Researcher: The site on this target is hard to suit with one kind of chemistry. It is a patch of aromatic rings and prolines, broken up by amides and edged with acidic side chains. A binder has to bury greasy and ring-shaped surface there, meet the polar groups it covers, and avoid setting negative charge against negative charge. The target is a WH1 domain-containing protein from a flowering plant, and the starting binder is an antibody Fv. Residues are numbered sequentially along each chain shown.

Target: MPPPPPTNGGKLTPNLAMDAEGTRLLNLTVLQRLDPAVEDILITAAHVTLYDFNIDLNQWSRKDVEGSLFVVKRNTQPRFQFIVMNRRNTDNLVEDLLSDFEYELQPPYLLYRNAAQEVNGIWFYNQQDCDAVANLFGRILNAYARVPPKAKVPSTKRFFSPRLYMGVVLIDLC

Starting Fv, heavy chain then light chain: VH: EVQLQQSGPELEKPGASVKISCKASGYIFGVFNFNWVKQSNGKSLEWIGNIANVNGKTSYNQKFKGRATLTVDKSSSTAYMQLKSLTSEDSAVYYCARDHGPNPALAYWGQGTTLTVSS VL: DIQMTQSPASLSASVGETVTITCRASKNIDDELAWYQQKQGKSPQLLVYNADNLAEGVPSRFSGSGSGTQFSLKINSLQPEDFGSYYCQHYDSDPFTFGGGTKLEIK

Co-folded model of the target and the binder:
Amino acid sequence: MPPPPPTNGGKLTPNLAMDAEGTRLLNLTVLQRLDPAVEDILITAAHVTLYDFNIDLNQWSRKDVEGSLFVVKRNTQPRFQFIVMNRRNTDNLVEDLLSDFEYELQPPYLLYRNAAQEVNGIWFYNQQDCDAVANLFGRILNAYARVPPKAKVPSTKRFFSPRLYMGVVLIDLC
Amino acid sequence: EVQLQQSGPELEKPGASVKISCKASGYIFGVFNFNWVKQSNGKSLEWIGNIANVNGKTSYNQKFKGRATLTVDKSSSTAYMQLKSLTSEDSAVYYCARDHGPNPALAYWGQGTTLTVSS
Amino acid sequence: DIQMTQSPASLSASVGETVTITCRASKNIDDELAWYQQKQGKSPQLLVYNADNLAEGVPSRFSGSGSGTQFSLKINSLQPEDFGSYYCQHYDSDPFTFGGGTKLEIK
Repeated sequence: MPPPPPTNGGKLTPNLAMDAEGTRLLNLTVLQRLDPAVEDILITAAHVTLYDFNIDLNQWSRKDVEGSLFVVKRNTQPRFQFIVMNRRNTDNLVEDLLSDFEYELQPPYLLYRNAAQEVNGIWFYNQQDCDAVANLFGRILNAYARVPPKAKVPSTKRFFSPRLYMGVVLIDLC
Repeated sequence: EVQLQQSGPELEKPGASVKISCKASGYIFGVFNFNWVKQSNGKSLEWIGNIANVNGKTSYNQKFKGRATLTVDKSSSTAYMQLKSLTSEDSAVYYCARDHGPNPALAYWGQGTTLTVSS
Repeated sequence: DIQMTQSPASLSASVGETVTITCRASKNIDDELAWYQQKQGKSPQLLVYNADNLAEGVPSRFSGSGSGTQFSLKINSLQPEDFGSYYCQHYDSDPFTFGGGTKLEIK
């Protein structure tokens, strides 16, 4: 529930866009203290809860991870991560968004496979955040896949260069 | 998009067996359960059981234990429900449904398969 | 088995009215309850999960509430497309039983 606007006696502006930018910059400062390589926050989801799936038991369990989710751009590898600033304990969740990242949108859940090859689920308190984060994941991954044809370059066997496409993706996303 | 496509209508005699299929699509990880639900007279809904897509682990409503058999073929993304020793009380619409994965609520439903058991 | 007692069994209401359907569990099921809508000749569709969370695409005139053993589905400002049958279901433990259903008819 948004707070009521200030009274007319103040010179305060109830512009949520300006409040949101200020909050984003404060959060960026906090994230940069934890990881100096963090360059920018691309998207924020205010409240998520994490689940993991035990394939042997066919069971979902709630992880001890709950808080705000940030998709970030970094100035070194990996260029993209998402981070959950954990409100339940001091162990934040950090996941790499590499070219082989796998995810599946099942609103209000976003499922993904982590580096340990385990399926996790992200429950989004706000469904719009779920859609927005999934869309951003797709744009990041599509940028990896859209390697322009290189001019005839000897000895290079790849049409795909994640670094070059991450540069292009960064321009599009920023 | 998640879709569940069931096999077509069945007409059987008492004492026979029937096998109904449900093909799932629109997922990547397959970490959900298929559930089977019977609807009698267009009203009552009864949970028959479920089967884990990942490992075939089953759970049955005791009412159907011994008569219903749930299986899954992961390579074709298809679940099956076999019901044997049919009686006229088995005449109903049978649904397959699947959950969200993390939440057991039945988020997606097939179109239903009508079974008619008559002499 | 946990039994789900749903009431009323049938309900007549006019467009624009507010209706409430209730469901009682024979044991505490916390918030592990779903509501489904079934229109004539169609498959059930998920409306509410975990007692009070709307499924994707469900209009905000629907709301679920309750916990423990007492649950309600409320439909504000009833629309013509809302008539049909409504079912609760728990998923606390096997078997995942349904309520007996409520047929909502337009006056």

Where does the starting antibody sit?

Modeller: The heavy chain does most of the work. In CDR-H1, heavy F29 nestles among target Y103, L111, Y112 and V119, while heavy N33 hydrogen-bonds to target N58. In CDR-H2, heavy V54 rests on target F53 and I55. In CDR-H3, heavy P102 sits against target W60, Y109 and L111, and heavy Y108 hydrogen-bonds to target Q106. The light chain adds Y49, which packs on target P108 and hydrogen-bonds to target W123. All of this is computed, not measured: a model predicts each interface and scores it, and the changes in binding are read from those scores. Whether any of these antibodies really binds is unknown.

Researcher: Start in CDR-H3 with heavy H100E. The histidine packs on target Y109, and the change puts a carboxylate in its place. How does that fare?

Modeller: Heavy H100E is a far poorer predicted binder, so the start remains the running best. The model settles on no reliable placement for the variant, so there are no new contacts to read. The likely problem is the negative charge, set beside a tyrosine on a target surface that already has acidic residues nearby.

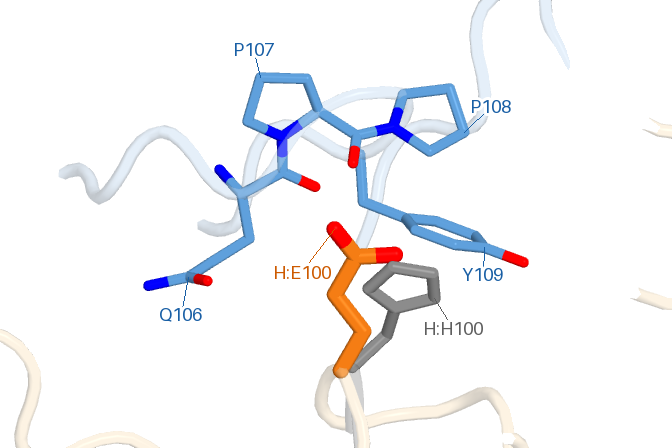
Close-up of heavy H100E laid onto the earlier design's pose, with the old side chain gray, the new one orange, and target Q106, P107, P108 and Y109 blue. Here and below, any dashes link polar atoms that lie close in one sampled model; only those that persist from model to model count as bonds in the text.

Researcher: Next is CDR-H1, with heavy I28V. The isoleucine packs on target E104, and its backbone hydrogen-bonds to the same residue. Valine is one carbon shorter. Does that matter?

Modeller: Hardly. Heavy I28V is expected to leave affinity about where it is, and the running best is unchanged. Valine keeps both the packing and the backbone hydrogen bond to target E104. The likely reason is that the two side chains are so alike in size and greasiness. The model also drops a few contacts elsewhere, including the one between heavy H100 and target Y109, without a clear effect on the prediction.

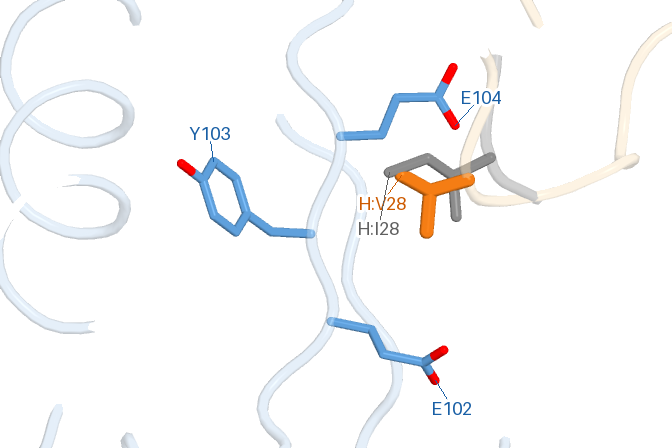
Close-up of heavy I28V, with target E102, Y103 and E104.

Researcher: Back in CDR-H3, two changes come together: heavy H100S and heavy G101A. Histidine 100 packs on target Y109, and glycine 101 gives a backbone hydrogen bond to target W60. What do the predictions say of the pair?

Modeller: The pair comes out level with the running best, so it isn't carried forward. Serine 100 only grazes target Q106, and alanine 101 makes slight contact with target W60, Q106 and L111 in place of the hydrogen bond. The contacts don't explain why so much loss costs so little. What can be said is that a small, uncharged serine is tolerated here in company with alanine, where glutamate alone is not.

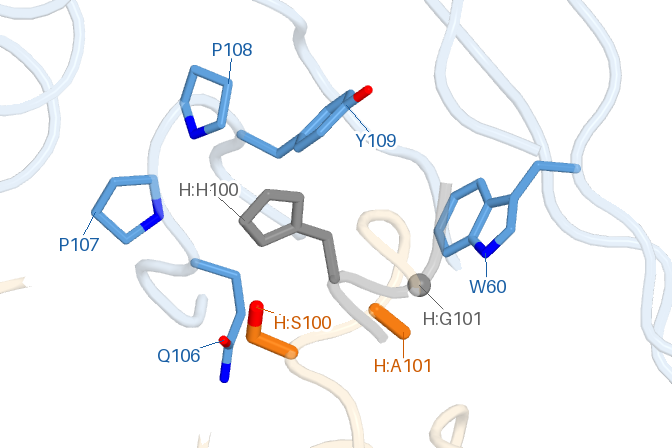
Close-up of heavy H100S and heavy G101A, with target W60, Q106, P107, P108 and Y109.

Researcher: Now the light chain, with light E56T in CDR-L2. The glutamate packs on target P107, but it also lies close to target D131, which carries the same charge. What happens with threonine?

Modeller: Light E56T is a better predicted binder and becomes the running best. Threonine still packs on target P107, and its side chain now hydrogen-bonds to that residue's backbone and to target Q127. The change stands alone, so the gain belongs to it. The likely reason is that a like-charge clash goes away while a polar group remains to meet the target.

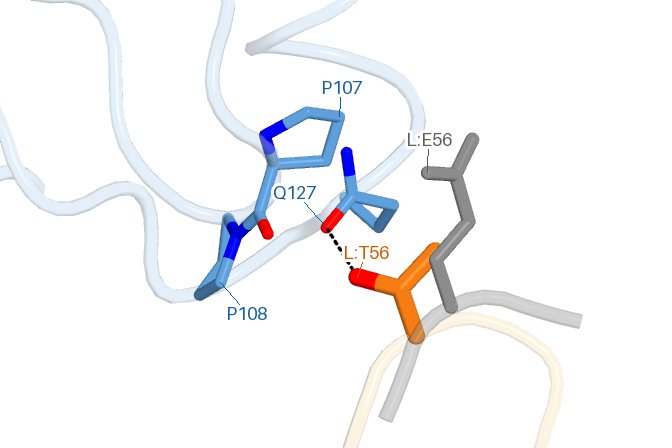
Close-up of light E56T, with target P107, P108 and Q127.

Researcher: With light T56 in place, consider heavy N53L in CDR-H2. The asparagine has no lasting contact with the target. Does a greasy side chain find one?

Modeller: No. Leucine finds no lasting contact either, and heavy N53L is expected to bind about as well as the running best, which stays as it is. A residue that doesn't reach the target probably has little to give or lose there.

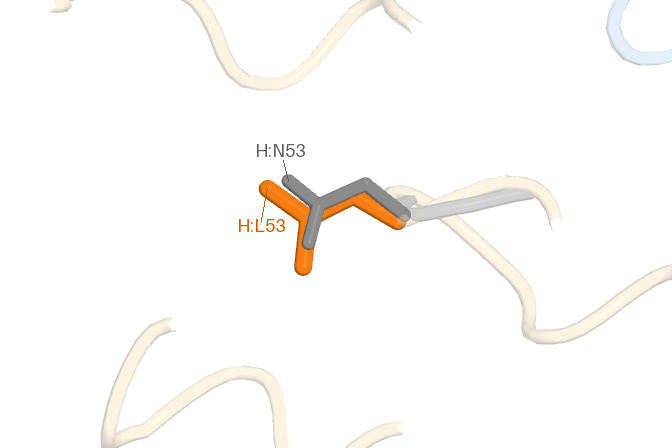
Close-up of heavy N53L, with no target residue near enough to be drawn.

Researcher: Its neighbour does reach. Heavy V54, also in CDR-H2, packs on target F53. What if heavy V54A trims it?

Modeller: Affinity is predicted to stay about the same, and valine is kept in the running best. Alanine still rests on target F53. It is smaller but just as nonpolar, which probably suffices beside that ring.

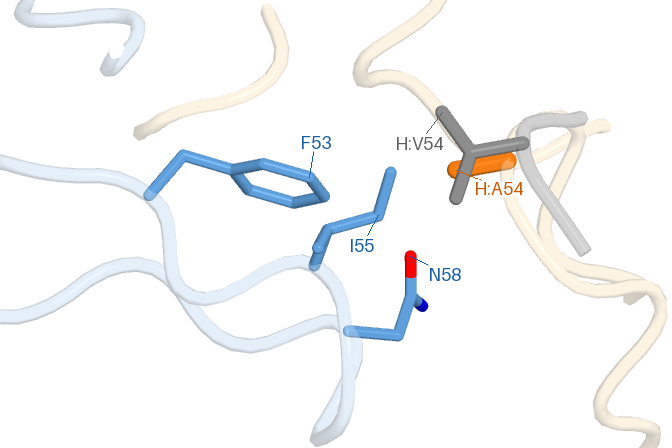
Close-up of heavy V54A, with target F53, I55 and N58.

Researcher: Then a bolder pair in CDR-H3: heavy G101F with heavy Y108R. Glycine 101 offers its backbone hydrogen bond to target W60, and tyrosine 108 hydrogen-bonds to target Q106. How do a large ring and a positive charge do in their places?

Modeller: Together they are expected to reduce affinity, and the running best holds. Phenylalanine 101 gains a good deal of contact, packing on target Y51, W60, Y109, L111 and G121, and its backbone now hydrogen-bonds to target Y109. Arginine 108 has no lasting contact, so the link to target Q106 is gone. That loss may outweigh the new packing, but the pair doesn't show which change does the harm.

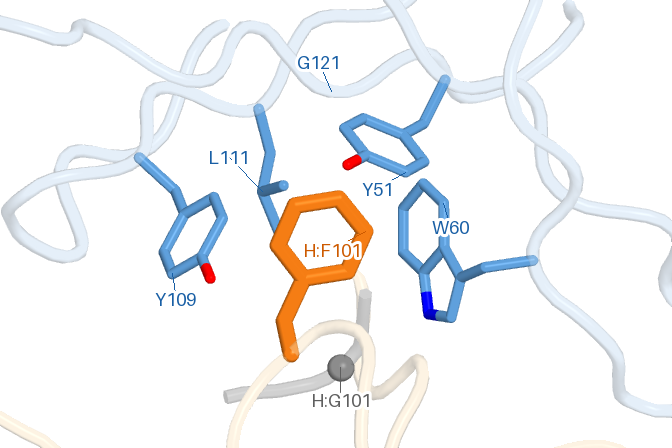
Close-up of heavy G101F, with target Y51, W60, Y109, L111 and G121.

Researcher: The next trial spans both chains, with heavy P102E in CDR-H3 and light N53D in CDR-L2. Proline 102 packs on target W60, Y109 and L111, while light N53 makes only slight contact with target W123. Both changes bring in an acid. The result?

Modeller: It is a much weaker predicted binder, and the running best stands. Neither new residue gets a dependable placement, so the contacts can't be compared. Proline 102 sits among two aromatic rings and a leucine, a poor setting for a carboxylate, and that is the likelier source of trouble. Still, the two changes aren't separated.

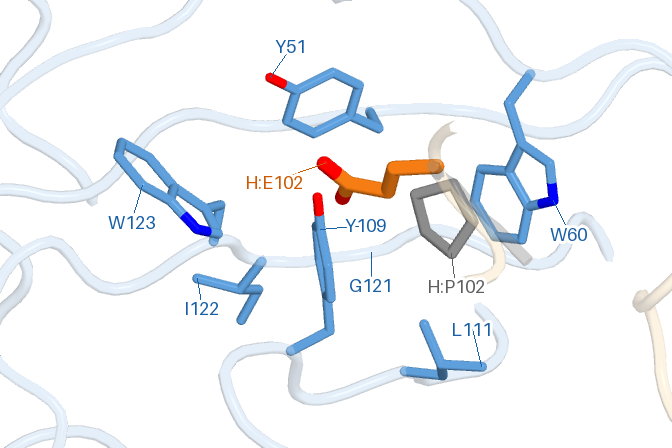
Close-up of heavy P102E laid onto the earlier design's pose, with target Y51, W60, Y109, L111, G121, I122 and W123.

Researcher: Return to heavy position 100, this time with heavy H100F. In the running best the histidine packs on target P108 and Y109. What does a purely greasy ring do there?

Modeller: Heavy H100F is expected to enhance affinity, and it joins light T56 in the running best. Phenylalanine packs on the same two residues, target P108 and Y109, so the list of contacts doesn't change. The gain probably comes from their quality: a nonpolar ring suits a proline and a tyrosine better than the more polar histidine does.

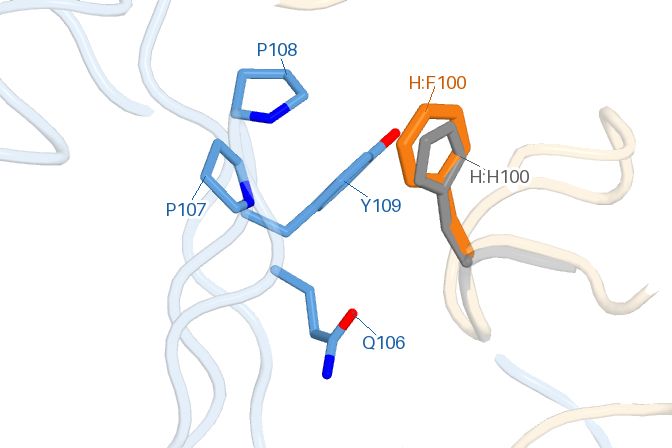
Close-up of heavy H100F, with target Q106, P107, P108 and Y109.

Researcher: Now heavy N55G in CDR-H2 goes with light Y49K in the light-chain framework. Heavy N55 lightly touches target I55 and N58. Light Y49 packs on target P108 and hydrogen-bonds to target W123. What becomes of them?

Modeller: This double change is a far poorer predicted binder, so neither half is carried forward. The model is unsure where both new residues lie. Lysine has no ring to set against target P108, and glycine has no side chain to offer at all. Either loss could matter, and this trial can't divide the blame.

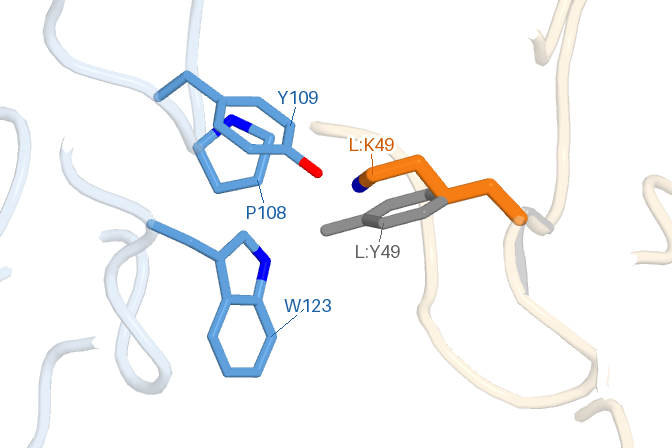
Close-up of light Y49K laid onto the earlier design's pose, with target P108, Y109 and W123.

Researcher: Another cross-chain pair: heavy A52G in CDR-H2 and light N53F in CDR-L2. Alanine 52 packs on target N58, and light N53 still only skims target W123. Where does this one land?

Modeller: It is a better predicted binder, and both changes enter the running best. Light F53 now packs on target W123 and Y125, while heavy G52 keeps only a faint touch on target N58. Heavy V54 also regains its contact with target I55. An aromatic side chain beside two aromatic residues is the likelier source of the gain, though the glycine arrives with it and its share is unknown.

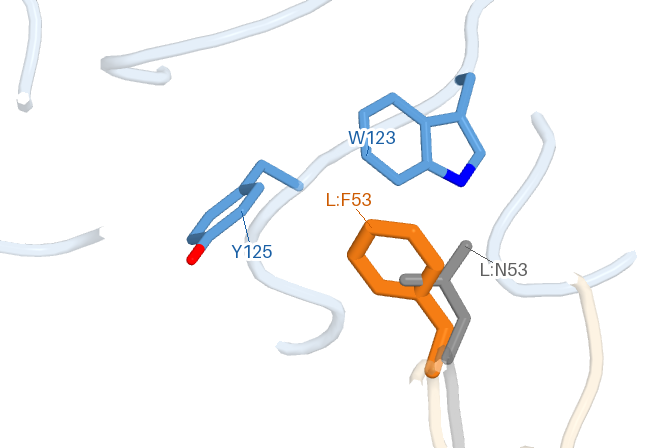
Close-up of light N53F, with target W123 and Y125.

Researcher: Take heavy N55S by itself, then. In the running best, this CDR-H2 asparagine packs on target N58. Serine is smaller but still polar. Is it a fair substitute?

Modeller: Not by these predictions. Heavy N55S is expected to be a much weaker binder, and asparagine stays. The local contacts don't explain it, since serine packs on target N58 and hydrogen-bonds to it as well. Elsewhere the interface shifts: heavy I28 loses target E104, heavy V54 loses target F53, and target Q106 pairs with heavy R98 instead of heavy Y108.

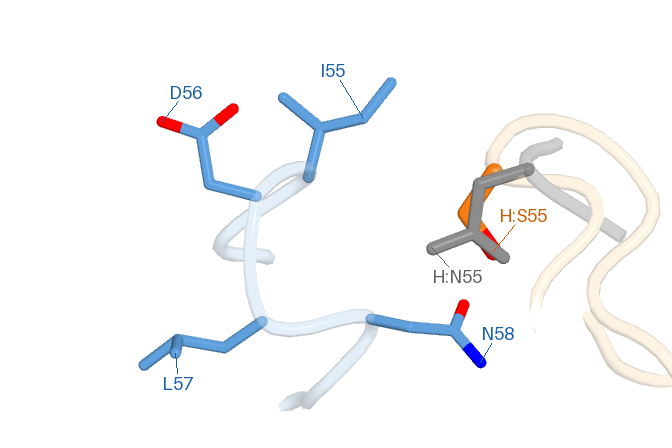
Close-up of heavy N55S, with target I55, D56, L57 and N58.

Researcher: Two trims in CDR-H2 come next, heavy V54A and heavy K57A. Valine packs on target F53 and I55, and lysine packs on target N58. Can the antibody spare both?

Modeller: It seems so. The double change is predicted to bind about as well as the running best, which doesn't change. Alanine 54 still packs on target F53 and I55, alanine 57 barely reaches target N58, and the side chain of heavy N55 picks up a hydrogen bond to the backbone of target I55. That new bond may offset the lost lysine contact.

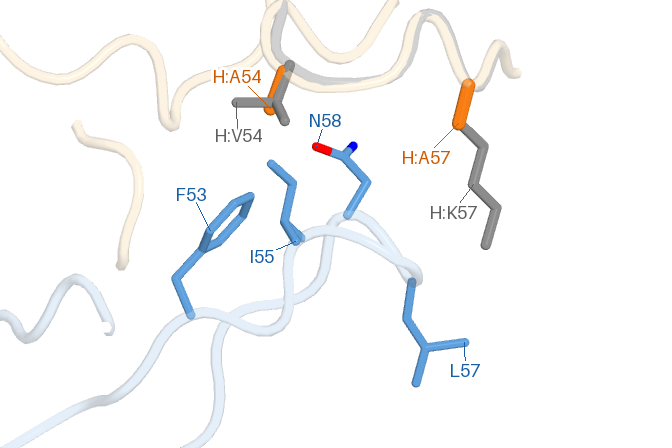
Close-up of heavy V54A and heavy K57A, with target F53, I55, L57 and N58.

Researcher: Heavy K57Y now comes with heavy F100R. Lysine 57 packs on target N58, and phenylalanine 100 packs on target P108 and Y109. What does this exchange of characters do?

Modeller: It gives a poorer predicted binder, and the running best keeps both original residues. Arginine 100 packs on target Q106 and Y109, and its side chain hydrogen-bonds to the backbone of target P107, but the contact with target P108 is gone. Tyrosine 57 makes only slight contact with target L57. Giving up a nonpolar ring for a charged chain probably hurts, though the tyrosine could share in the loss.

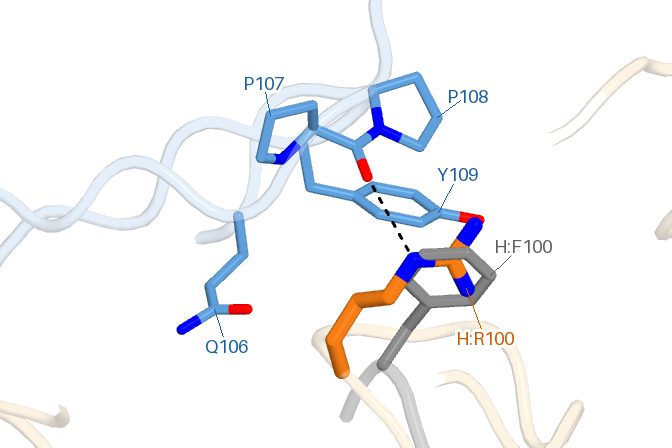
Close-up of heavy F100R, with target Q106, P107, P108 and Y109.

Researcher: Heavy Y108L in CDR-H3 is paired with light F53Y in CDR-L2. Tyrosine 108 hydrogen-bonds to target Q106, and light F53 packs on target W123 and Y125. How does the pair turn out?

Modeller: A large drop in affinity is predicted, so the running best is untouched. Light Y53 packs on the same two target residues as before. Heavy L108 has no lasting contact, and a leucine side chain can't hydrogen-bond to target Q106. That makes position 108 the likelier culprit, but the trial doesn't prove it.

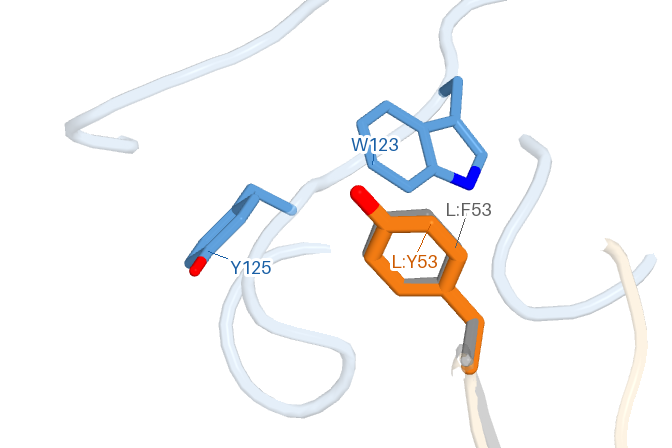
Close-up of light F53Y, with target W123 and Y125.

Researcher: And heavy V54A alone, in the current running best? There the valine packs on target F53 and I55.

Modeller: Again there is no real difference in predicted affinity, and valine remains. Alanine packs on both target residues, and heavy N55 again gains a side-chain hydrogen bond to the backbone of target I55. A small nonpolar group seems to be enough at this spot.

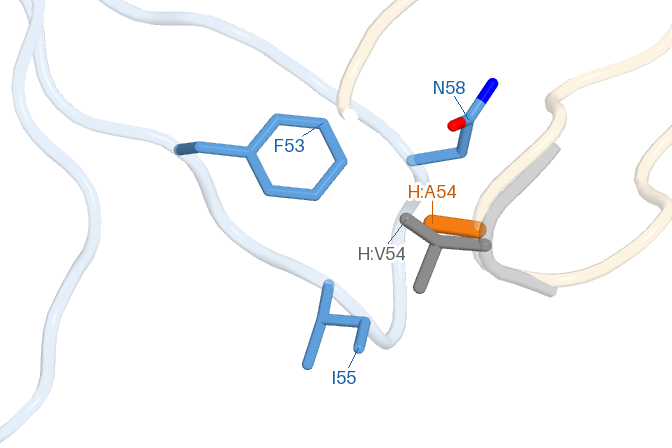
Close-up of heavy V54A in the later design, with target F53, I55 and N58.

Researcher: Then heavy G26M, at the start of CDR-H1. The glycine just brushes target Q106. Does a long, greasy side chain take hold?

Modeller: It doesn't. Methionine makes only faint contact with target E104 and Q106, and heavy G26M is expected to bind about as well as the running best, which keeps its glycine. The side chain probably reaches too little of the target to count.

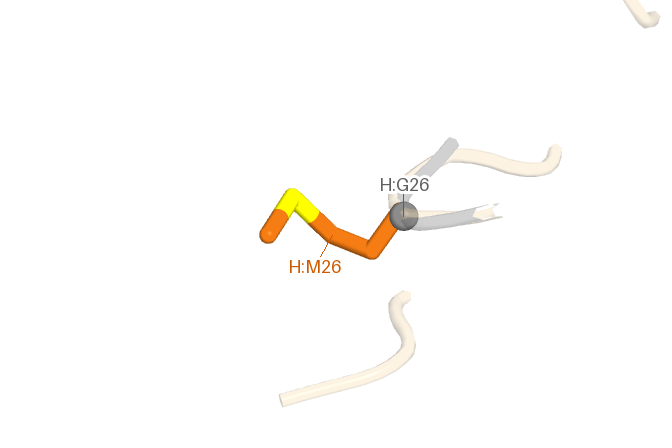
Close-up of heavy G26M, with no target residue near enough to be drawn.

Researcher: Which design stands at the end?

Modeller: The one carrying light E56T, heavy H100F, heavy A52G and light N53F. It is a far better predicted binder than the start.

Final Fv, heavy chain then light chain: VH: EVQLQQSGPELEKPGASVKISCKASGYIFGVFNFNWVKQSNGKSLEWIGNIGNVNGKTSYNQKFKGRATLTVDKSSSTAYMQLKSLTSEDSAVYYCARDFGPNPALAYWGQGTTLTVSS VL: DIQMTQSPASLSASVGETVTITCRASKNIDDELAWYQQKQGKSPQLLVYNADFLATGVPSRFSGSGSGTQFSLKINSLQPEDFGSYYCQHYDSDPFTFGGGTKLEIK

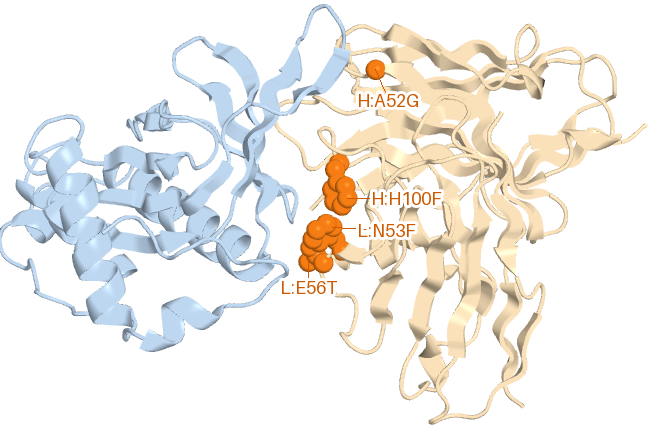
The whole final complex, with the target pale blue, the antibody pale orange, and the side chains that differ from the start as orange spheres.

Researcher: So what does this target want from a binder?

Modeller: The predictions favor aromatic, uncharged side chains over its rings and prolines. Heavy position 100, facing target P108 and Y109, is the clearest case: phenylalanine helps by itself, glutamate does great harm by itself, and arginine does worse in company. Light position 53 seems to want a ring against target W123 and Y125, though phenylalanine's gain came along with heavy A52G.

Light position 56 favors a small polar residue such as threonine, which can meet target P107 and Q127 without setting a negative charge near target D131. Heavy position 55 favors asparagine, since even serine alone is costly, for reasons the contacts leave open.

Three more positions look worth protecting, on weaker evidence because each was changed only in company: heavy P102 against target W60, Y109 and L111, heavy Y108 for its hydrogen bond to target Q106, and light Y49 against target P108 and W123.

Other places are forgiving. Heavy I28 accepts valine, heavy V54 accepts alanine, and heavy positions 26 and 53 make little difference in the changes tried. Above all, the predictions advise against acids facing this surface, and against counting contacts as if each were worth the same: heavy G101F, paired with Y108R, gains many and still comes out poorer.